Engineer: The target is a PTS sugar transporter subunit IIA from Calditrichota, a family that relays phosphate during bacterial sugar uptake. The site poses a mixed problem: greasy side chains such as Met55, Val59, Ile92, Ile114 and Leu117 lie among charged ones, Arg51, Lys69 and Arg122. A binder has to cover the grease without stranding the charges. The binder is a nanobody, and both chains are numbered sequentially as shown, not by an antibody scheme.

Target sequence: MRLTDVLKKELVDISLKGTTRDNCIKELISKLKSAEGIKNSNSIFDAVLEREKIMTTGVGNGIAIPHCKHTDSPKFSVCLGINSDGVDFQSIDKKPVNIIFLLVGPENNPGLHIKLLSRISRLMSNEELRGQLLACKSAEEAFNFIQEEENYFFEID

Starting nanobody: QVQLVESGGGLVQTGDSLRLSCAASGRTFSRLSMGWFRQAPGKERELVAAIYAISGGAYYADFAKGRFTISRDNAKNMLYLRMSSLKPEDTAVYYCAAVDTVFFDSDYEAIEYWGQGTQVTVSS

Here is the predicted structure of the unmutated complex.
């Protein structure tokens, strides 16, 4: 499974409006609800926040990967949000977050959950890709940059 | 596949310092997020500290802040935990752990690689 199998153009928001961590996560969950028809978005939001309280997903370099496993998410879904102004995730490098990947999936497949997180990690270690995402003018452009980088990565590995 | 081997545990007195080492073998050490867990008798395993592959940033549990320092040496494939101002409640088996992802989660059955553990005993 590729990241671009579960991240669709409709799940990309290059202009998140939230000024706080929680509001940015809520925006992404709302986008997920609209695109995927998830009914219990409030309980998914609560699960993501509870996970974030355990240990920040602001992993540094402007990246956060809020995520949860939830019975109300029978399929894996990934949303991408970009906030050019930066948002405080209490990141481990103490810098603001500009690129947010929300990952939600079922509780019964933790192995695939970890593989998707690992994919996001590998892609986000590429400084050039991070810069391209921050400069994007459309959701389609952002999706294409991710898809192109994943195709190259997949071909090498 | 990654193999993790801890060393440096032992018996120390309250207030002492100790450095734990974790030697990693296998491929792609620099891509791993790594950390230390501990487990006291009769208690659940808990996260002590982690260091993230993507940023090199470190996370510390509240009880470790100010007393413990996590570090890594990618050239030697080593992870370290320097522990100072040790207390009897720090007595536990300390485990090296690793996962191939951008972050380290304290509560995951999905931790991919575990060491066998090294005993630290702090006497009063």
């Amino acid at each position: 499974m590729r990241l671009t199998d579960v991240l669709k153009k409709e799940l990309v928001d290059i202009s998140l409006k939230g000024t706080t961590r929680d509001n940015c996560i809520k925006e992404l969950i709302s986008k997920l609800k609209s695109a995927e028809g998830i009914k219990n978005s409030n309980s998914i939001f609560d699960a993501v926040l509870e996970r974030e309280k355990i240990m920040t997903t602001g992993v540094g370099n402007g990246i956060a990967i809020p995520h949860c496993k939830h019975t109300d998410s029978p399929k894996f879904s990934v949303c991408l949000g970009i906030n050019s102004d930066g948002v405080d995730f209490q990141s481990i490098d103490k810098k603001p977050v500009n690129i947010i990947f929300l990952l939600v999936g079922p509780e019964n497949n933790p192995g695939l959950h970890i593989k998707l997180l690992s994919r996001i990690s590998r892609l986000m270690s590429n400084e050039e890709l991070r810069g391209q995402l921050l400069a994007c003018k459309s959701a389609e452009e952002a999706f294409n940059f991710i898809q192109e980088e994943e195709n190259y990565f997949f071909e090498i590995d | 596949q990654v193999q993790l081997v801890e060393s440096g545990g032992g018996l120390v007195q309250t207030g002492d310092s100790l450095r734990l080492s974790c030697a990693a073998s296998g491929r792609t050490f620099s891509r791993l997020s790594m950390g230390w867990f501990r487990q006291a008798p009769g208690k659940e395993r808990e996260l002590v500290a982690a260091i993230y592959a993507i940023s090199g940033g470190a996370y510390y549990a509240d009880f470790a802040k100010g007393r413990f320092t996590i570090s890594r040496d990618n050239a030697k494939n080593m992870l370290y935990l320097r522990m100072s101002s040790l207390k009897p409640e720090d007595t536990a088996v300390y485990y090296c752990a690793a996962v191939d992802t951008v972050f380290f989660d304290s509560d995951y059955e999905a931790i991919e690689y575990w060491g066998q553990g090294t005993q630290v005993t702090v006497s009063s």

How does the starting design meet that surface?

Analyst: Structures and outcomes here are all computed, not measured, so any of them may be mistaken. In the model, the nanobody's CDR2 places Tyr52, Ile54 and Tyr59 over target residues Met55 and Val59. Its CDR3 sets Val102 and Phe103 on the greasy patch, and Asp105 forms a salt bridge with the target's Arg51. Arg31 in CDR1 sits near the target's Arg122, positive beside positive.

Engineer: Start late in CDR3, with the small Ala110. What does the A110L swap do?

Analyst: The calculation favors it strongly, and this mutant becomes the parent. Ala110 touches only Ile114 of the target; Leu110 also reaches Pro110 and His113. The larger nonpolar side chain probably covers more of the greasy surface. Elsewhere, the binder's Asp105 gains a hydrogen bond to His67 and Glu109 a salt bridge with Lys69, while Ile54 loses its backbone hydrogen bond to Asn61.

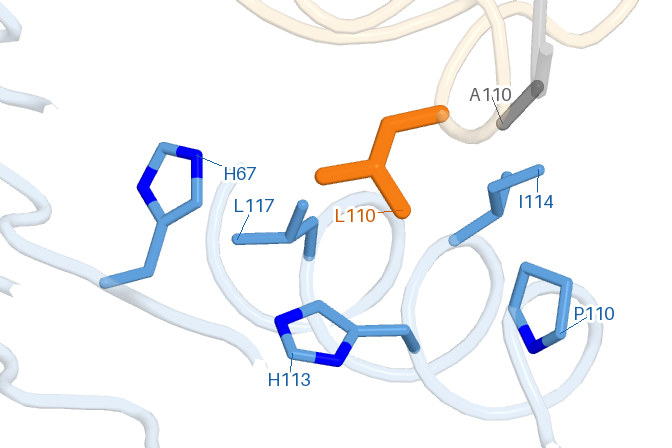
Close-up of A110L, with the old side chain gray, the new one orange and target residues His67, Pro110, His113, Ile114 and Leu117 blue. These views use one predicted model apiece and draw its polar contacts as dashes; a bond that most other predictions lack is treated as absent in the text.

Engineer: Ser106 is also in CDR3. What about S106R?

Analyst: Predicted binding is reduced, so the parent stays. Ser106 only grazes the target's Arg51, Ile54 and Met55, whereas Arg106 rests against Ile54. A likely problem is charge: the swap brings a second positive group into the neighborhood of Arg51.

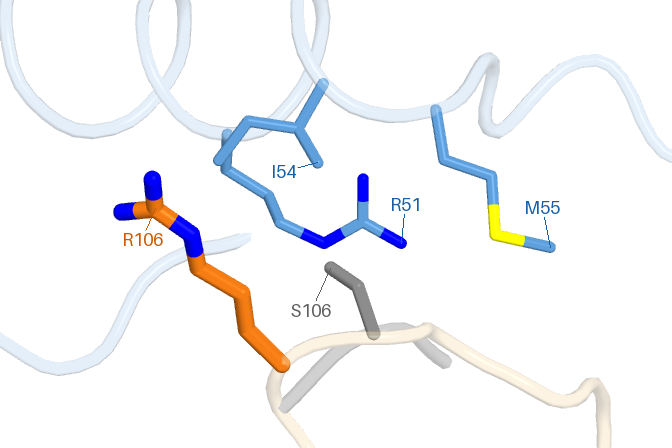
Close-up of S106R beside target residues Arg51, Ile54 and Met55.

Engineer: Now CDR2, where Tyr59 could lose its ring. How does Y59L fare?

Analyst: Predicted affinity decreases, and the swap is dropped. Tyr59 lies on the target's Met55; Leu59 keeps that contact and adds Ile92. The local contacts therefore don't account for the result, though the binder's Asp100 does lose its backbone hydrogen bond to Ser118 in this model.

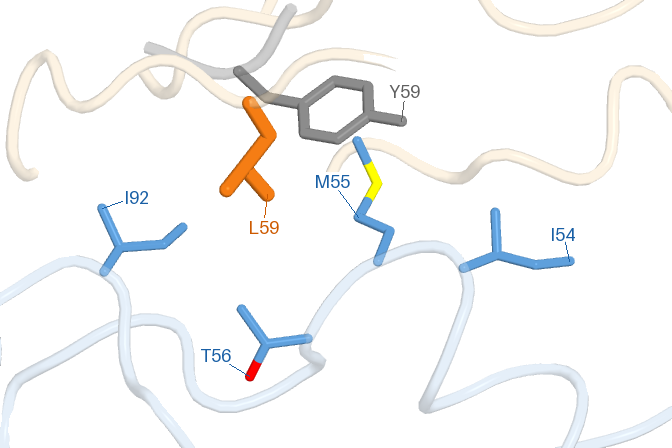
Close-up of Y59L with target residues Ile54, Met55, Thr56 and Ile92.

Engineer: Back in CDR3, V102A trims a side chain. Does that cost anything?

Analyst: No, the calculation favors this mutant, and it is the new parent. Val102 touches the target's Val59 and Ser121 and makes a backbone hydrogen bond to Ser121. Ala102 keeps the hydrogen bond and the Val59 contact, giving up only the side-chain packing on Ser121. Perhaps the smaller residue simply fits this spot with less crowding.

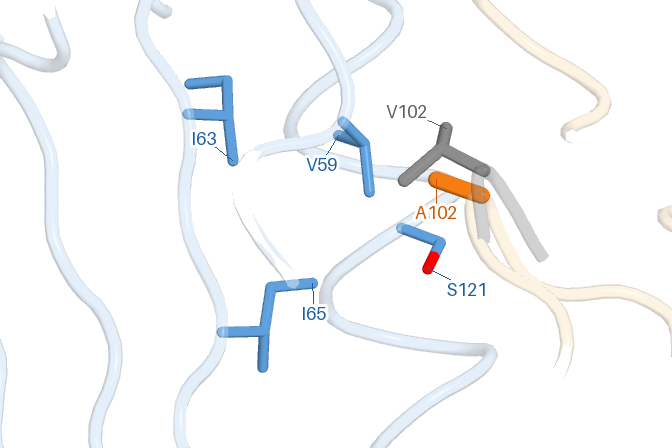
Close-up of V102A near target residues Val59, Ile63, Ile65 and Ser121.

Engineer: Gly57 in CDR2 has no side chain. What does G57K bring?

Analyst: Predicted binding is unchanged, so Gly57 stays. The glycine just brushes the target's Ile92, and Lys57 lies more fully against it. That neighbor is nonpolar, so lysine's charge probably finds little to pair with there.

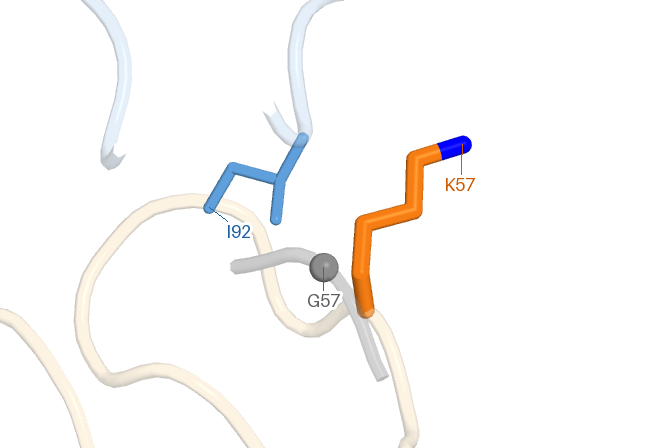
Close-up of G57K and target residue Ile92.

Engineer: Phe103, in CDR3, is aromatic. What if it gains a hydroxyl, as F103Y?

Analyst: The calculation disfavors it, and the parent keeps Phe103. The phenylalanine touches four target residues: Val59, Ile65, His67 and Leu117. Tyr103 holds on to Leu117 alone. Adding a polar group in mostly greasy surroundings is a plausible reason.

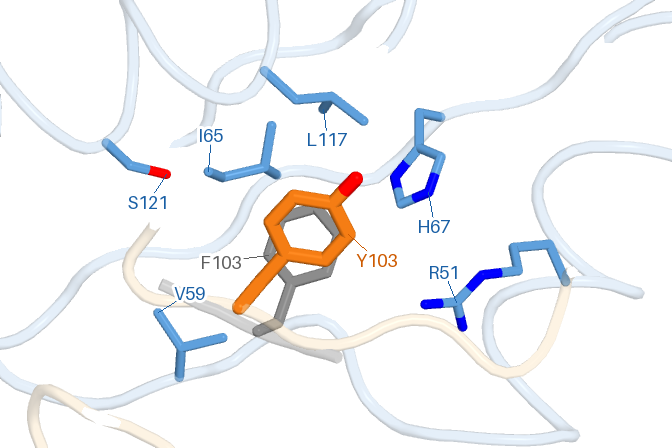
Close-up of F103Y among target residues Arg51, Val59, Ile65, His67, Leu117 and Ser121.

Engineer: Next a double mutant: S55A in CDR2 with S106P in CDR3. Where does it land?

Analyst: Predicted affinity increases, and both swaps enter the parent. Ser55 gives up a side-chain hydrogen bond to the backbone of the target's Val59, and Ala55 rests on Ile92 instead. Pro106 makes firm contact with Arg51, Ile54 and Met55, which the serine merely skims. The added nonpolar contact may help, but the two swaps come together, so neither can claim the gain.

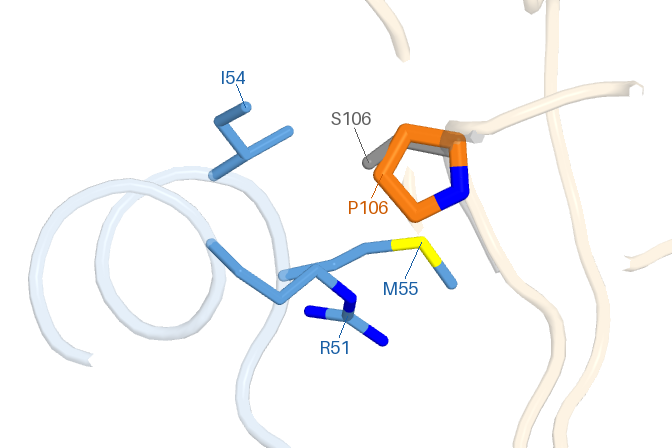
Close-up of S106P with target residues Arg51, Ile54 and Met55.

Engineer: I54L, in CDR2, only moves a branch point. Does the model notice?

Analyst: Hardly: predicted binding is unchanged, and Ile54 remains. In the current parent it has only light contact with the target's Val59 and Asn61, and Leu54 is just as light on Val59, Gly60 and Ile92. Two side chains of similar size and greasiness at a loose contact would be expected to score alike.

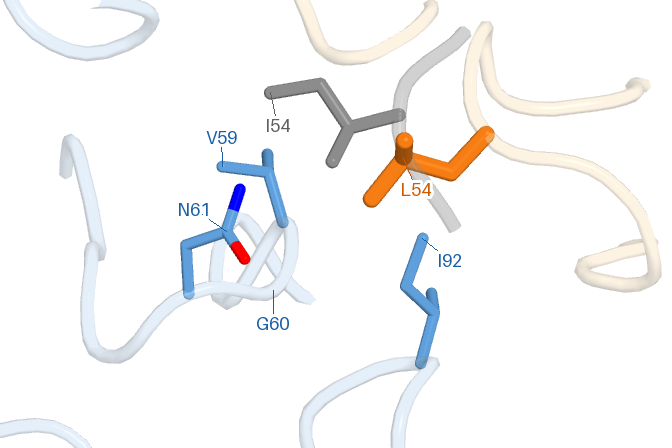
Close-up of I54L near target residues Val59, Gly60, Asn61 and Ile92.

Engineer: Another pair: Y52I in CDR2 and F104L in CDR3. Together, what do they do?

Analyst: There is no real change in predicted affinity, so the parent stands. Tyr52 covers the target's Met55, Thr56, Val59 and Ile92, and its side chain hydrogen-bonds to the backbone of Thr56. Ile52 keeps only Val59 and Ile92. Leu104 loses the backbone hydrogen bond that Phe104 makes to Arg51. One swap may be offsetting the other, but the pair can't show that.

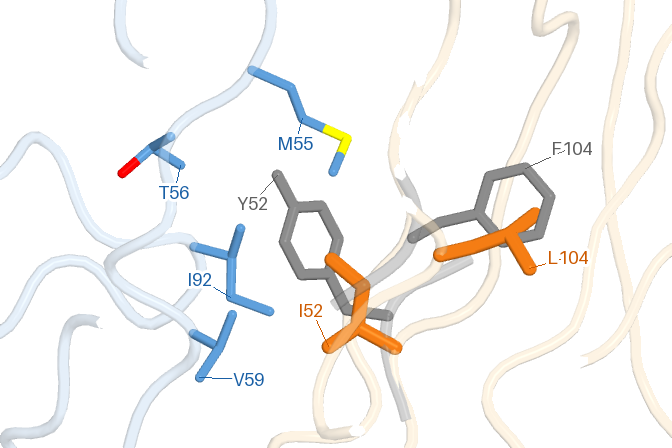
Close-up of Y52I and F104L with target residues Met55, Thr56, Val59 and Ile92.

Engineer: That positive charge in CDR1, Arg31, sits near the target's Arg122. Does R31W matter?

Analyst: Predicted binding stays level, and Arg31 is kept. Trp31 removes the like charge near Arg122 and settles on the target's Ser125. Relief from repulsion might be expected to help, yet the model shows no net benefit, and the contacts don't say why.

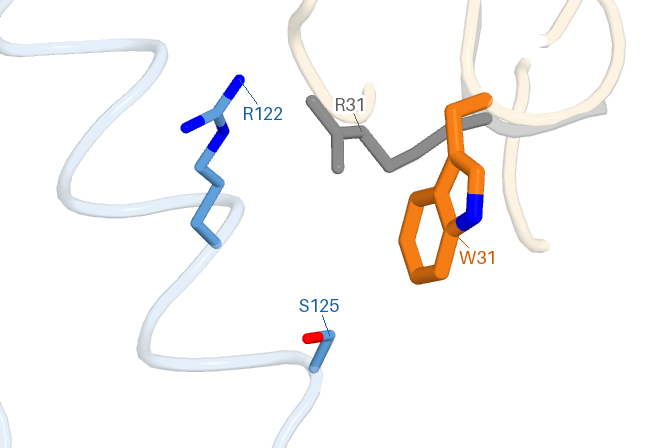
Close-up of R31W near target residues Arg122 and Ser125.

Engineer: Return to Phe103 in CDR3. If a hydroxyl is one test, a larger ring is another: F103W?

Analyst: The calculation disfavors this mutant too, and Phe103 stays. Trp103 retains all four of phenylalanine's target contacts and adds Ser121, so a contact count would mislead here. The extra bulk may fit poorly, and the binder's neighboring Thr101 does lose its contact with Leu117.

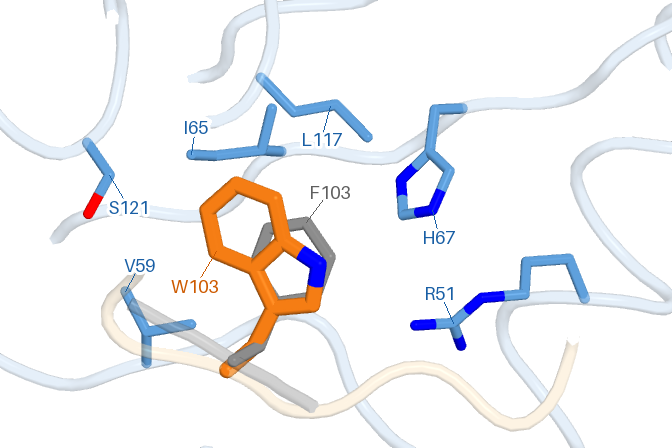
Close-up of F103W among target residues Arg51, Val59, Ile65, His67, Leu117 and Ser121.

Engineer: Ile111 follows the Leu110 now in the parent. What about I111W?

Analyst: Predicted affinity decreases, and the swap isn't kept. Ile111 has only a glancing contact with the target's Ile114, and so does Trp111: a much larger side chain with no firmer hold. Meanwhile, the binder's Tyr52 loses its contact with Met55, which may contribute.

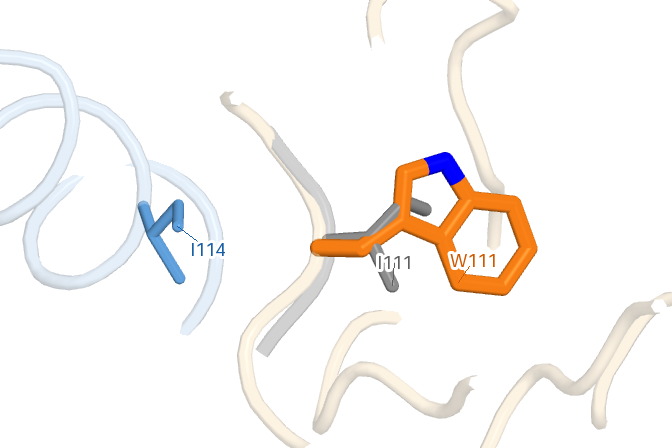
Close-up of I111W and target residue Ile114.

Engineer: Take Tyr52 in CDR2 by itself, then, as Y52L.

Analyst: Predicted binding is reduced, so the tyrosine remains. Leu52 touches only the target's Ile92, losing Met55, Thr56, Val59 and the hydrogen bond to Thr56's backbone. Leucine is smaller and cannot hydrogen-bond through its side chain, which fits the loss.

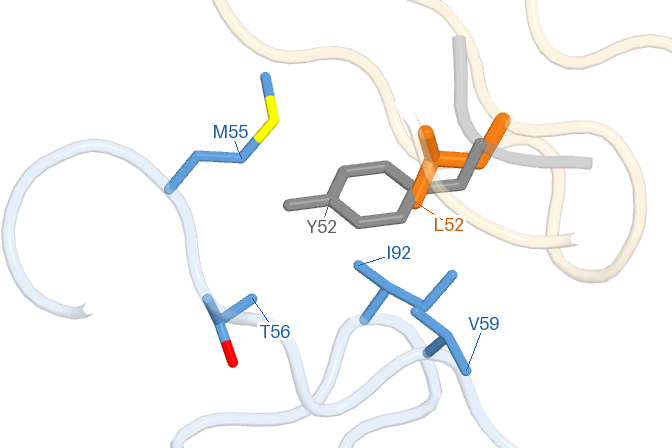
Close-up of Y52L with target residues Met55, Thr56, Val59 and Ile92.

Engineer: How does the model treat G57P in CDR2 combined with F104H in CDR3?

Analyst: The pair is disfavored, and the parent is untouched. Pro57 gains fuller contact with the target's Ile92, but the binder's Ala55 loses its own contact there. His104 skims Arg51 and Met55 without the backbone hydrogen bond Phe104 makes to Arg51. That lost bond may matter, though the share of each swap is unknown.

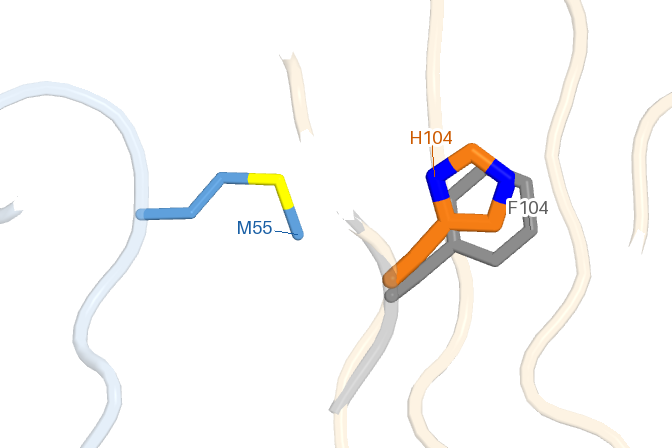
Close-up of F104H near target residue Met55.

Engineer: Y52L again, now with G57N alongside it in CDR2. Does the asparagine change the picture?

Analyst: Not enough: predicted affinity decreases relative to the parent. Asn57 adds a side-chain hydrogen bond to the backbone of the target's Ile92, plus packing on it. Leu52 again keeps Ile92 alone. The new polar contact apparently doesn't make up for what the tyrosine provides.

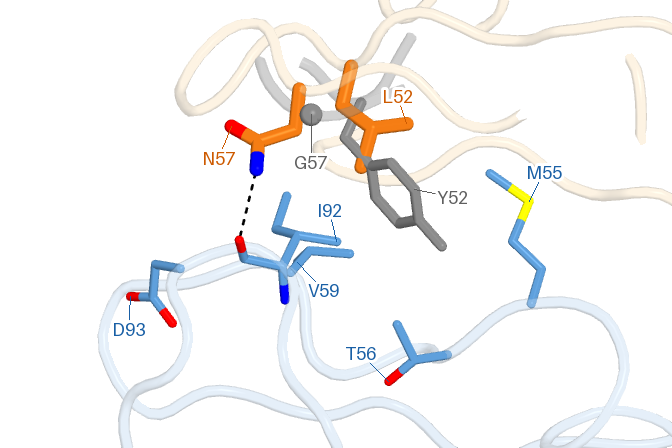
Close-up of Y52L and G57N with target residues Met55, Thr56, Val59, Ile92 and Asp93.

Engineer: Pro106 in CDR3 arrived as half of a pair. What does P106M do to it?

Analyst: It reduces predicted binding, so Pro106 stays. Met106 touches the same three target residues, Arg51, Ile54 and Met55, so the contacts offer no explanation. Methionine is far more flexible than proline, and the cost of holding it in place is one possibility.

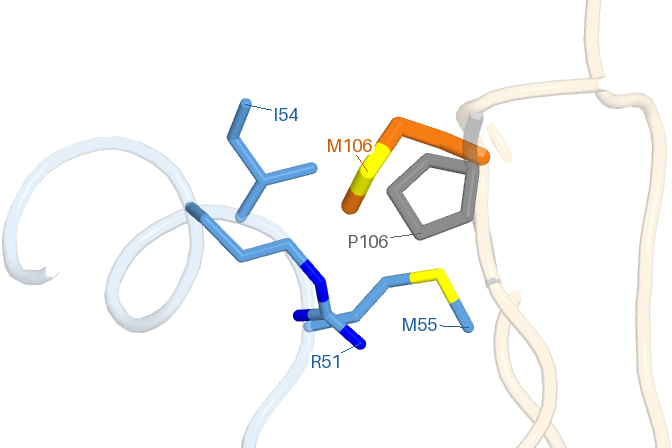
Close-up of P106M beside target residues Arg51, Ile54 and Met55.

Engineer: Two polar swaps next: Y52R in CDR2 and T101N in CDR3.

Analyst: The calculation disfavors the double mutant, and neither swap is carried forward. Arg52 keeps a hydrogen bond to the backbone of the target's Thr56 and contact with Ile92, but loses Met55 and Val59. Asn101 keeps Ser118 and loses Leu117. Both changes give up nonpolar contact, a plausible common cause, though their effects can't be separated.

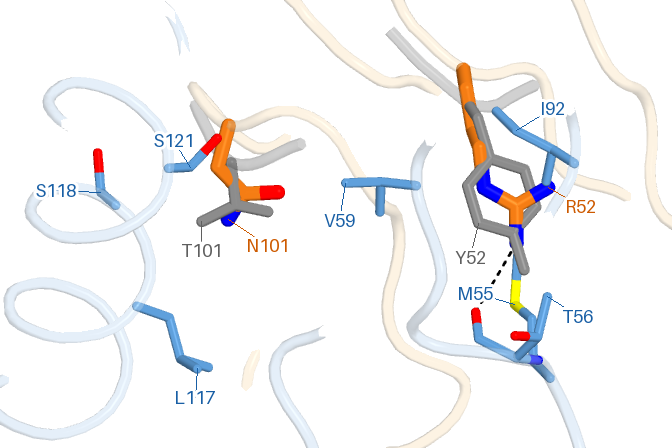
Close-up of Y52R and T101N with target residues Met55, Thr56, Val59, Ile92, Leu117, Ser118 and Ser121.

Engineer: And F103L with F104M, replacing both CDR3 phenylalanines?

Analyst: Predicted binding is improved, and both swaps join the parent. Leu103 touches the target's Thr57, Val59 and His67, letting go of Ile65 and Leu117. Met104 skims Arg51 and Met55, without phenylalanine's backbone hydrogen bond to Arg51. Fewer contacts yet a better prediction: the smaller, still nonpolar Leu103 may fit more easily, but the pair doesn't isolate it.

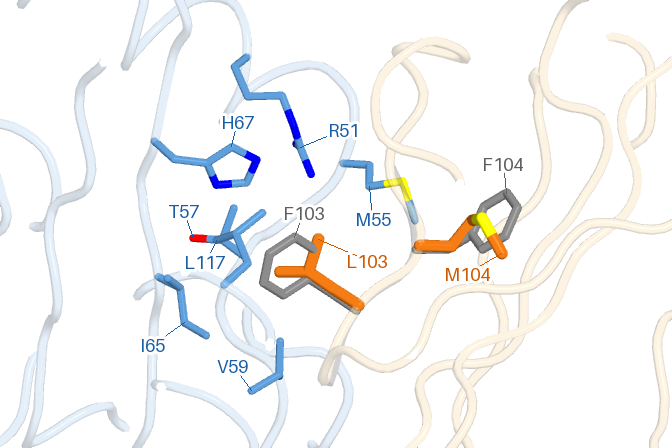
Close-up of F103L and F104M with target residues Arg51, Met55, Thr57, Val59, Ile65, His67 and Leu117.

Engineer: So which design finishes as the overall best?

Analyst: This last mutant does, carrying A110L, V102A, S55A, S106P, F103L and F104M. The calculation favors it strongly over the starting design.

Final nanobody: QVQLVESGGGLVQTGDSLRLSCAASGRTFSRLSMGWFRQAPGKERELVAAIYAIAGGAYYADFAKGRFTISRDNAKNMLYLRMSSLKPEDTAVYYCAAVDTALMDPDYELIEYWGQGTQVTVSS

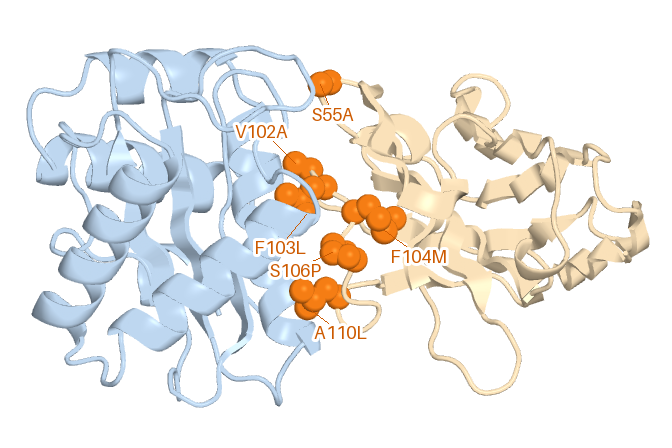
The whole final complex, target pale blue and nanobody pale orange, with side chains that differ from the start shown as orange spheres.

Engineer: What does this target want from a binder?

Analyst: The predictions favor nonpolar side chains cut to size. At position 110, leucine reaches the target's Pro110, His113 and Ile114, and it brings the one large single-swap gain. At 102, alanine does better than valine while its backbone still bonds to Ser121. At 103, tyrosine and tryptophan both lose to phenylalanine; leucine looks promising, but is tested only together with F104M.

In CDR2, Tyr52 is worth keeping: it pairs a broad ring over Met55, Val59 and Ile92 with a hydrogen bond to Thr56's backbone. Leucine is worse there alone, and arginine is worse in a pair; isoleucine breaks even, but only alongside F104L. Tyr59 also beats leucine. Proline at 106 beats methionine, though its advantage over serine is seen only with S55A.

For the charges, the final model pairs the binder's Asp105 with Arg51, Asp107 and Glu109 with Lys69, and Asp100 with Arg122. No swap tests these acids, so keeping them is a sensible inference, not a demonstrated need.

What to avoid, on these predictions, is arginine at 106 near Arg51, a hydroxyl or extra bulk at 103, and tryptophan at 111. Positions 31 and 54 tolerate the single swaps tried, as does 57 with lysine, so they seem less likely places to find gains. And contact counts alone are a poor guide: F103W adds one and falls behind.